Editing a minibinder against a polymerase beta-like domain

A methionine with arginines close by marks the site studied here, on a DNA polymerase beta-like N-terminal domain-containing protein from Planctomycetia. Every structure and binding outcome below was computed, and none was measured.

Target sequence: MTLTNQDIARRLREHANKLARAGNNLYRIRAFRSAAMAVLGLPADVTELLASGGPGELERVPGIGKSLATTIAGYLIAPVPTDGGMAA

Starting minibinder, 90 residues: MDDKEIKKLKKIIRRQLKIIMKLLFIIDDLIVDDELDKKFEELIDAMAEIKSAYRNAKSVEQYKKIIKKQKKLIKKLIKFLKKVIKEANN

Folding the sequences together gives this model.
Amino acid sequence: MTLTNQDIARRLREHANKLARAGNNLYRIRAFRSAAMAVLGLPADVTELLASGGPGELERVPGIGKSLATTIAGYLIAPVPTDGGMAA
Amino acid sequence: MDDKEIKKLKKIIRRQLKIIMKLLFIIDDLIVDDELDKKFEELIDAMAEIKSAYRNAKSVEQYKKIIKKQKKLIKKLIKFLKKVIKEANN
């Protein structure tokens, strides 16, 4: 199963909430929240954008900087169950 | 297949999605309260469900239902924005 844009946005918002509870830098919290909103607004799946042009395609999106693009790309290469014939 | 009517409905859906996204960005920028953030997350989830329904929609009736759900969500977002603004002024 490939992560959807809403799954990615959910992870970004969850991380921002963890940073807020830890009393982290407001700019970092804001950056994760802004990236989540930008992902939710995308017309195309992040997985397709990364397949065509890598993290650089995400960096072109307003609200997604280099650090967040790398983070999002990392979500998609995390261990994902291989269901035999489900990889496309 | 009523391709011409579907094209018209899709234009409305895209326009209303732009309105929803603008409201989400404005509200997100104003929230600093954890309780408001939790309620806001419910509205974000509702938008994501509507986008999923739009991706899977194939019929005029499905597109019309999406438009109705978008209108309800826009009303909820406007009401929530007023609440956020009121708390920011206090």
């Amino acid at each position: 199963m490939t992560l959807t844009n809403q799954d990615i946005a959910r992870r970004l918002r969850e991380h921002a909430n963890k940073l807020a509870r830890a009393g982290n830098n407001l700019y970092r919290i804001r950056a994760f929240r802004s990236a989540a909103m930008a992902v939710l607004g995308l017309p195309a799946d992040v997985t397709e954008l990364l397949a065509s042009g890598g993290p650089g395609e995400l960096e072109r999106v307003p609200g997604i900087g280099k650090s967040l693009a790398t983070t999002i790309a990392g979500y998609l290469i995390a261990p994902v169950p291989t269901d035999g014939g489900m990889a496309a | 297949m009523d391709d011409k009517e579907i094209k018209k409905l899709k234009k409305i859906i895209r326009r209303q999605l732009k309105i929803i996204m603008k409201l989400l960005f404005i509200i997100d920028d104003l929230i600093v309260d954890d309780e408001l953030d939790k309620k806001f997350e419910e509205l974000i989830d509702a938008m994501a469900e509507i986008k999923s329904a739009y991706r899977n929609a194939k019929s005029v009736e499905q597109y019309k239902k999406i438009i109705k759900k978008q209108k309800k969500l826009i009303k909820k977002l406007i009401k929530f924005l007023k609440k956020v603004i009121k708390e920011a002024n206090n």

In the starting model, binder Phe25, Asp28 and Ile44 surrounded that methionine, target Met37. Acidic binder side chains paired with target Arg13 and Arg33, while binder Met21 and Met47 rested against target Leu40.

With M21L/M47F/K51R, predicted binding appeared enhanced over the start. On binder helix 1, Leu21 kept target Gly41 but let go of Leu40. On helix 2, Phe47 still lay against target Leu40, and Arg51 added packing there while retaining the hydrogen bonds to the backbone of target Leu40 and Leu42. Fuller cover of that leucine may have helped, though no edit was tested alone. This variant became the current lead.

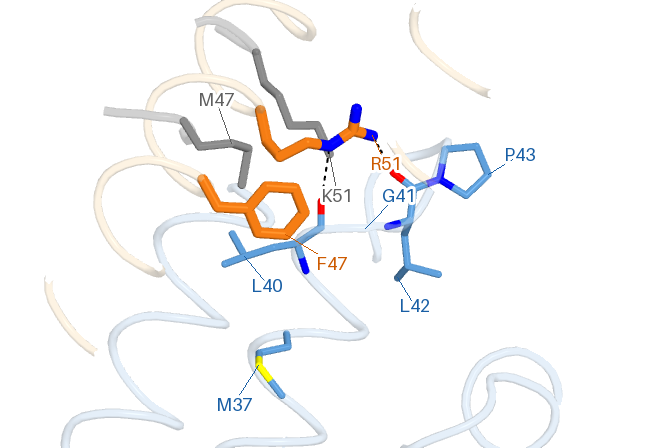
K51R and M47F near target Leu40, Gly41 and Leu42, with old side chains gray, new ones orange and target residues blue. Only one of the repeated predictions is pictured each time, with dashes for its possible hydrogen bonds; some don't hold up in repeat predictions, and the text doesn't count them.

Predicted affinity following L21S/F40L/E41Q turned out far lower. In the current lead, binder Leu21 touched target Gly41, Phe40 covered target Arg33 and Met37, and Glu41 formed salt bridges with target Arg13 and Arg33. The variant could not be placed reliably, so its contacts were unknown and the blame could not be divided.

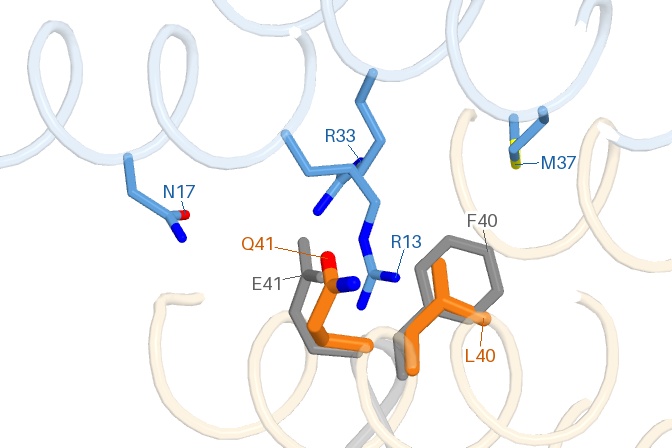
E41Q and F40L laid onto the earlier pose, near target Arg13, Arg33 and Met37.

Computed against the current lead, L21M/D37L/I44E was strongly negative for binding. No dependable pose emerged. Binder Asp37 had paired with target Arg33, and Ile44 had nestled among target Arg13, Arg33 and Met37. Since Met21 merely restored the starting residue, the likelier costs were removing that acid or putting a charge where a hydrophobic side chain had packed.

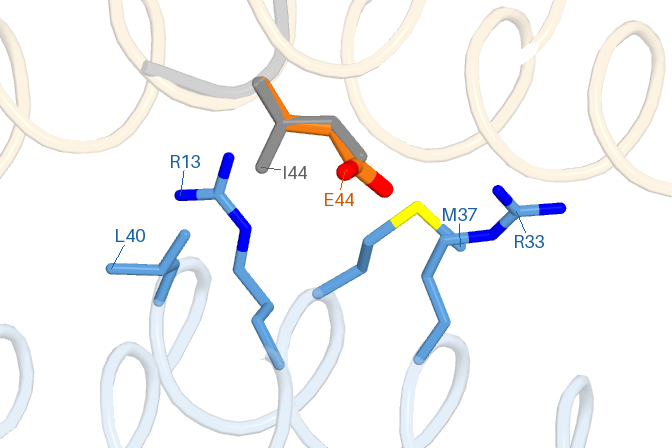
I44E laid onto the earlier pose, among target Arg13, Arg33, Met37 and Leu40.

The E41D variant looked like a wash in the prediction. The shorter acid kept the salt bridge to target Arg13 but lost the one to Arg33, along with a backbone hydrogen bond to Arg13. The binder shifted, moving its Phe25 toward target Arg30 and Arg33, which perhaps compensated. The edit was not kept.

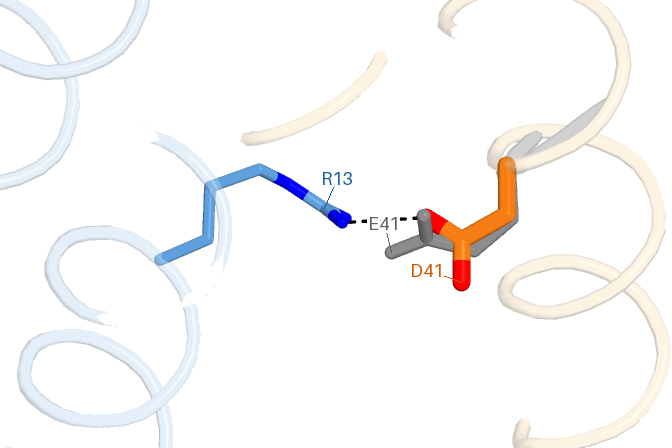
E41D beside target Arg13, with the old binder laid onto the new pose.

For F25N/E41Y, modelled binding pointed steeply downward. Binder Phe25 had covered target Ser34, Met37 and Ala38, whereas the small, polar Asn25 only grazed the first two. Binder Tyr41 leaned on target Arg13 without the glutamate's salt bridges, and the pose moved. Lost hydrophobic cover and lost charge pairing could both have contributed.

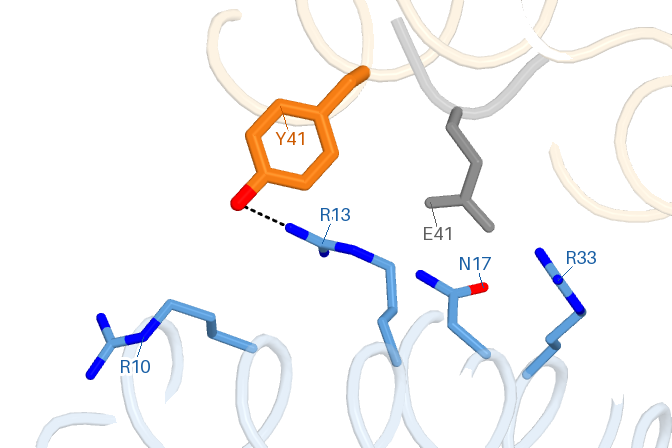
E41Y near target Arg10, Arg13, Asn17 and Arg33.

My read on the D37Q/F40N/D45Y prediction was a large loss in affinity. These helix 2 edits removed the acids paired with target Arg33 and Arg13, plus the ring lying over target Arg33 and Met37. Stripping so much from one face plausibly explained why no trustworthy pose was found.

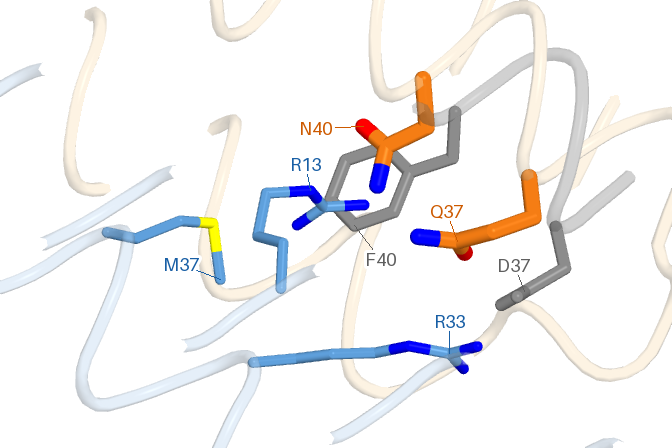
D37Q and F40N near target Arg13, Arg33 and Met37.

In the presence of R14Q, predicted binding appeared unaffected. Neither arginine nor glutamine at this helix 1 position made lasting contact with the target, and the current lead stayed as it was.

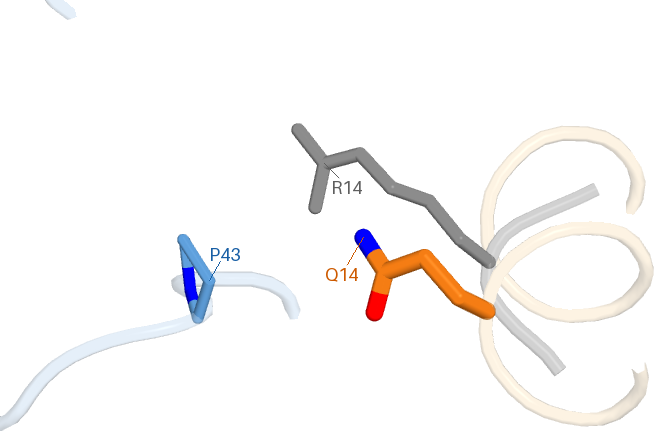
R14Q shown with target Pro43.

Computed affinity following F40L turned out higher. Binder Phe40 had lain on target Arg33 and Met37, but the smaller leucine settled against target Arg13. The pose shifted, bringing binder Leu21 onto target Met37 and binder Phe25 onto target Arg30 and Arg33. Removing the ring may have let helix 1 seat better. The result also suggested that L21S/F40L/E41Q had suffered from its other edits or from the combination. F40L was carried into the current lead.

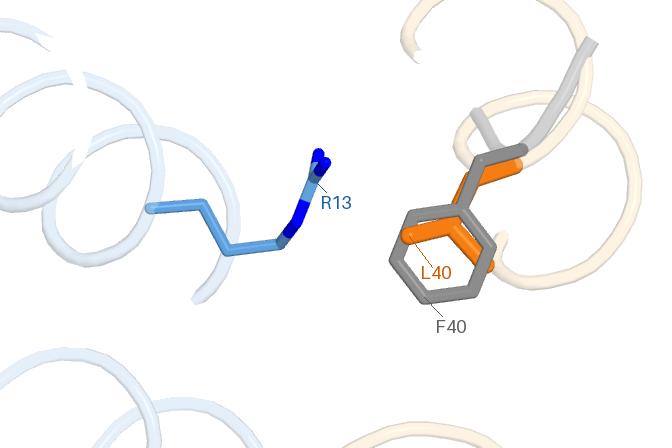
F40L beside target Arg13, with the old binder laid onto the new pose.

Set against this new lead, D29P computed as strongly negative for binding. Binder Asp29, on helix 1, had formed salt bridges with target Arg30 and Arg33. Proline kept only packing against Arg33, and neighbouring binder Asp28 lost its backbone hydrogen bond to that arginine. Proline lacks an amide hydrogen and constrains the backbone, so local distortion was a plausible cause.

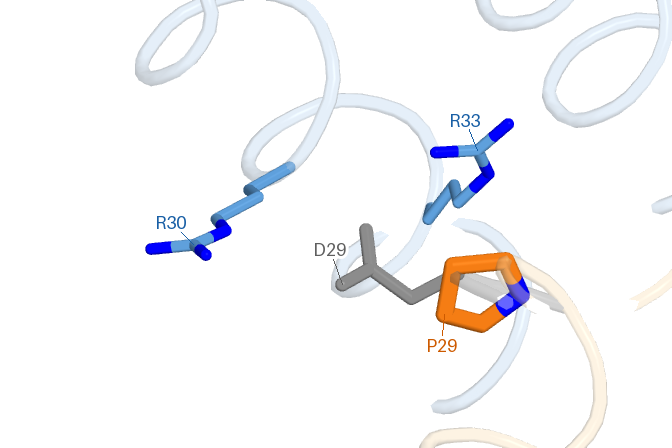
D29P beside target Arg30 and Arg33.

The D29Y variant looked like a long step backward in predicted binding. Tyrosine rested on target Arg30 with no salt bridges, while binder Leu21 and Leu24 both came off target Met37. The bulky ring may have disturbed the seating of helix 1, so the missing charge was not necessarily the cause.

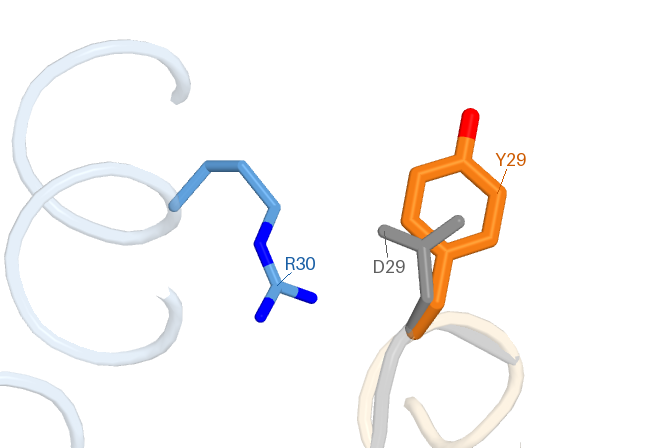
D29Y beside target Arg30, with the old binder laid onto the new pose.

For F47Y, the direction of computed binding was sharply downward. Binder Phe47 had packed against target Leu40, and adding a hydroxyl left the binder without a convincing placement. Methionine and phenylalanine had both been accommodated here, suggesting a nonpolar spot with no room or hydrogen-bond partner for the hydroxyl.

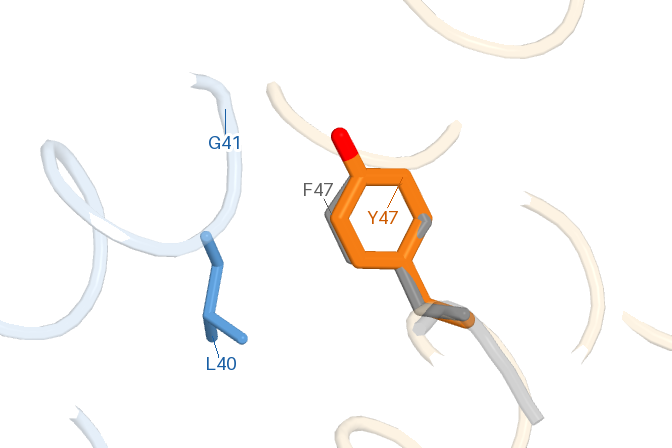
F47Y near target Leu40 and Gly41.

I read A48G/R55Q as a large loss in predicted affinity. Binder Ala48 had packed against target Gln6, which glycine hardly reached. Binder Arg55 had lain on target Pro43 and paired with target Asp45, whereas neutral glutamine only brushed that acid. Either the lost salt bridge or glycine's tendency to loosen a helix could have been responsible.

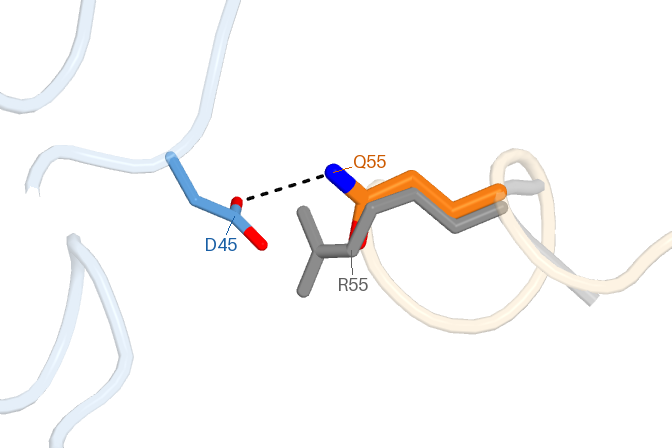
R55Q beside target Asp45, with the old binder laid onto the new pose.

With D28A, modelled binding appeared greatly diminished. Binder Asp28 had fitted among target Arg13, Arg33 and Met37, forming salt bridges with both arginines and a backbone hydrogen bond with Arg33. Alanine merely skimmed Met37, and the pose shifted. Because the edit stood alone, it suggested that this aspartate anchored helix 1.

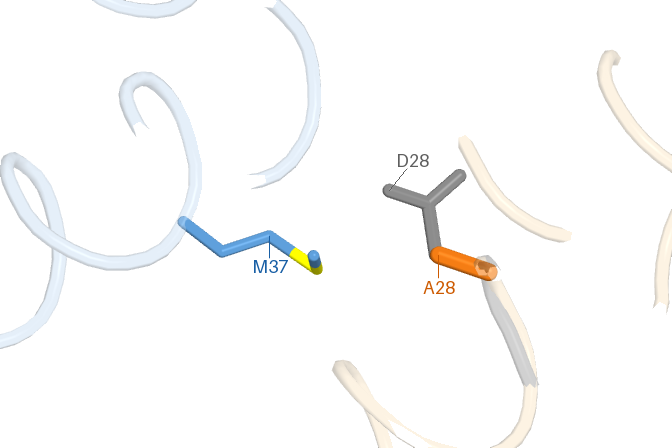
D28A beside target Met37, with the old binder laid onto the new pose.

Predicted affinity following D45S/A48S came out higher. On helix 2, binder Ser45 gave up the aspartate's hydrogen bond to target Gln6, and binder Ser48 packed against Gln6 as alanine had. Binder Glu41 picked up a hydrogen bond to the same glutamine. This exchange did not clearly explain the gain, and neither serine could be credited alone. Both joined the current lead.

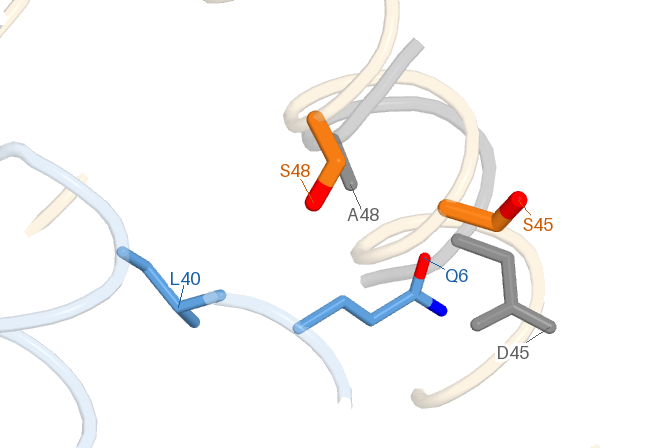
A48S and D45S near target Gln6 and Leu40.

Computed against that lead, D29N/A46I/E87A was flat for binding. Binder positions 46 and 87 had no steady contact before or after. Binder Asn29 lost the salt bridges to target Arg30 and Arg33 and only grazed them. Unless the other edits compensated, size and shape seemed to matter more than charge here, since asparagine resembles aspartate far more than proline or tyrosine does. The edits were not kept.

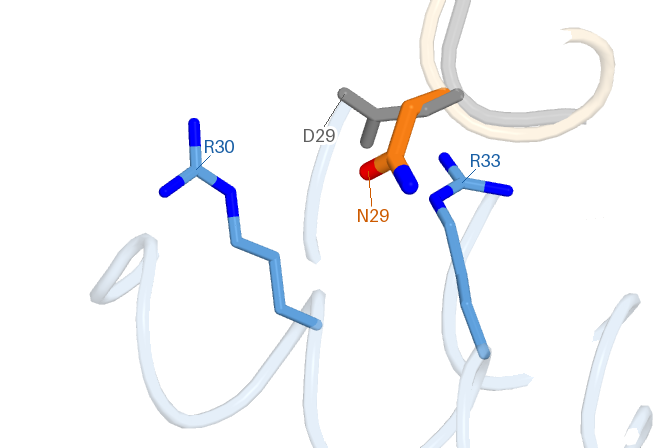
D29N beside target Arg30 and Arg33.

The D28E/S45H variant looked like a major setback in the prediction. Binder Glu28 still paired with target Arg13, but lost the salt bridge and backbone hydrogen bond to Arg33, as well as the packing on Met37. Binder His45 gained a hydrogen bond to target Gln6. The longer acid probably fitted poorly between the arginines, although a cost from the histidine could not be excluded.

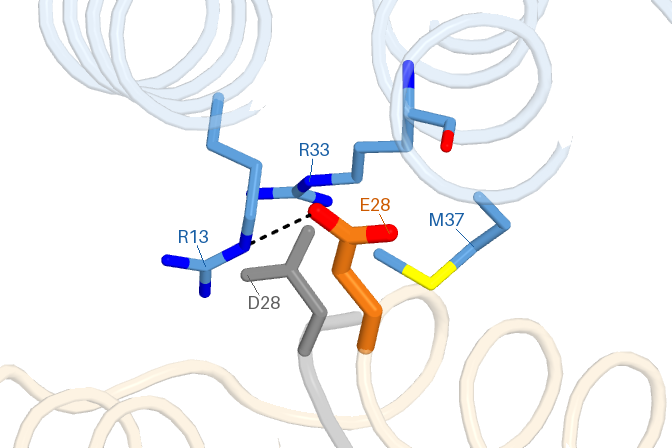
D28E among target Arg13, Arg33 and Met37.

The best design overall carried M21L/F40L/D45S/M47F/A48S/K51R and was predicted to bind far better than the start.

Its sequence: MDDKEIKKLKKIIRRQLKIILKLLFIIDDLIVDDELDKKLEELISAFSEIRSAYRNAKSVEQYKKIIKKQKKLIKKLIKFLKKVIKEANN

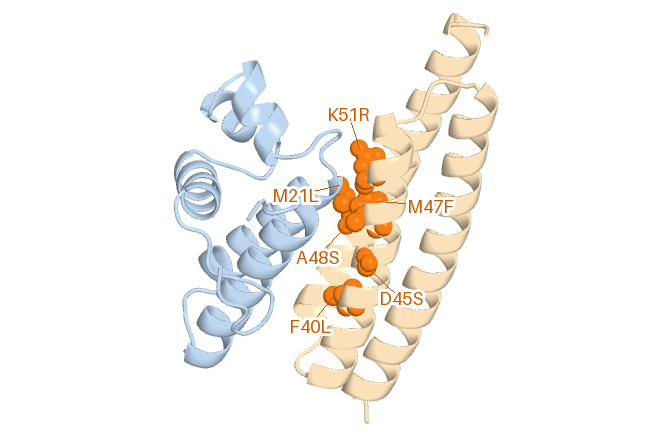
The whole final complex, with the target pale blue, the binder pale orange and side chains that differ from the start as orange spheres.

The predictions favored a binder that met the target's arginines with acids and its nonpolar patch with hydrophobic side chains. The clearest preference was for aspartate at binder position 28, between target Arg13 and Arg33. Binder Asp37 and Glu41 also paired with Arg13, and position 29 suited a compact aspartate or, apparently, asparagine. Binder Leu21 and Leu24 covered target Met37, Phe25 lay along target Arg30, Arg33 and Ser34, and Ile44 and Phe47 covered target Leu40. At binder position 40, leucine was preferred to phenylalanine.

Further along helix 2, the favored design had serines at 45 and 48 near target Gln6, Arg51 reaching the backbone of target Gly41, and Arg55 pairing with target Asp45 and Glu48. Single edits argued against alanine at binder position 28, proline or tyrosine at 29, and tyrosine at 47. Combined edits argued, less directly, against lengthening Asp28, making the hydrophobic positions polar, or placing glycine at 48 while neutralizing Arg55.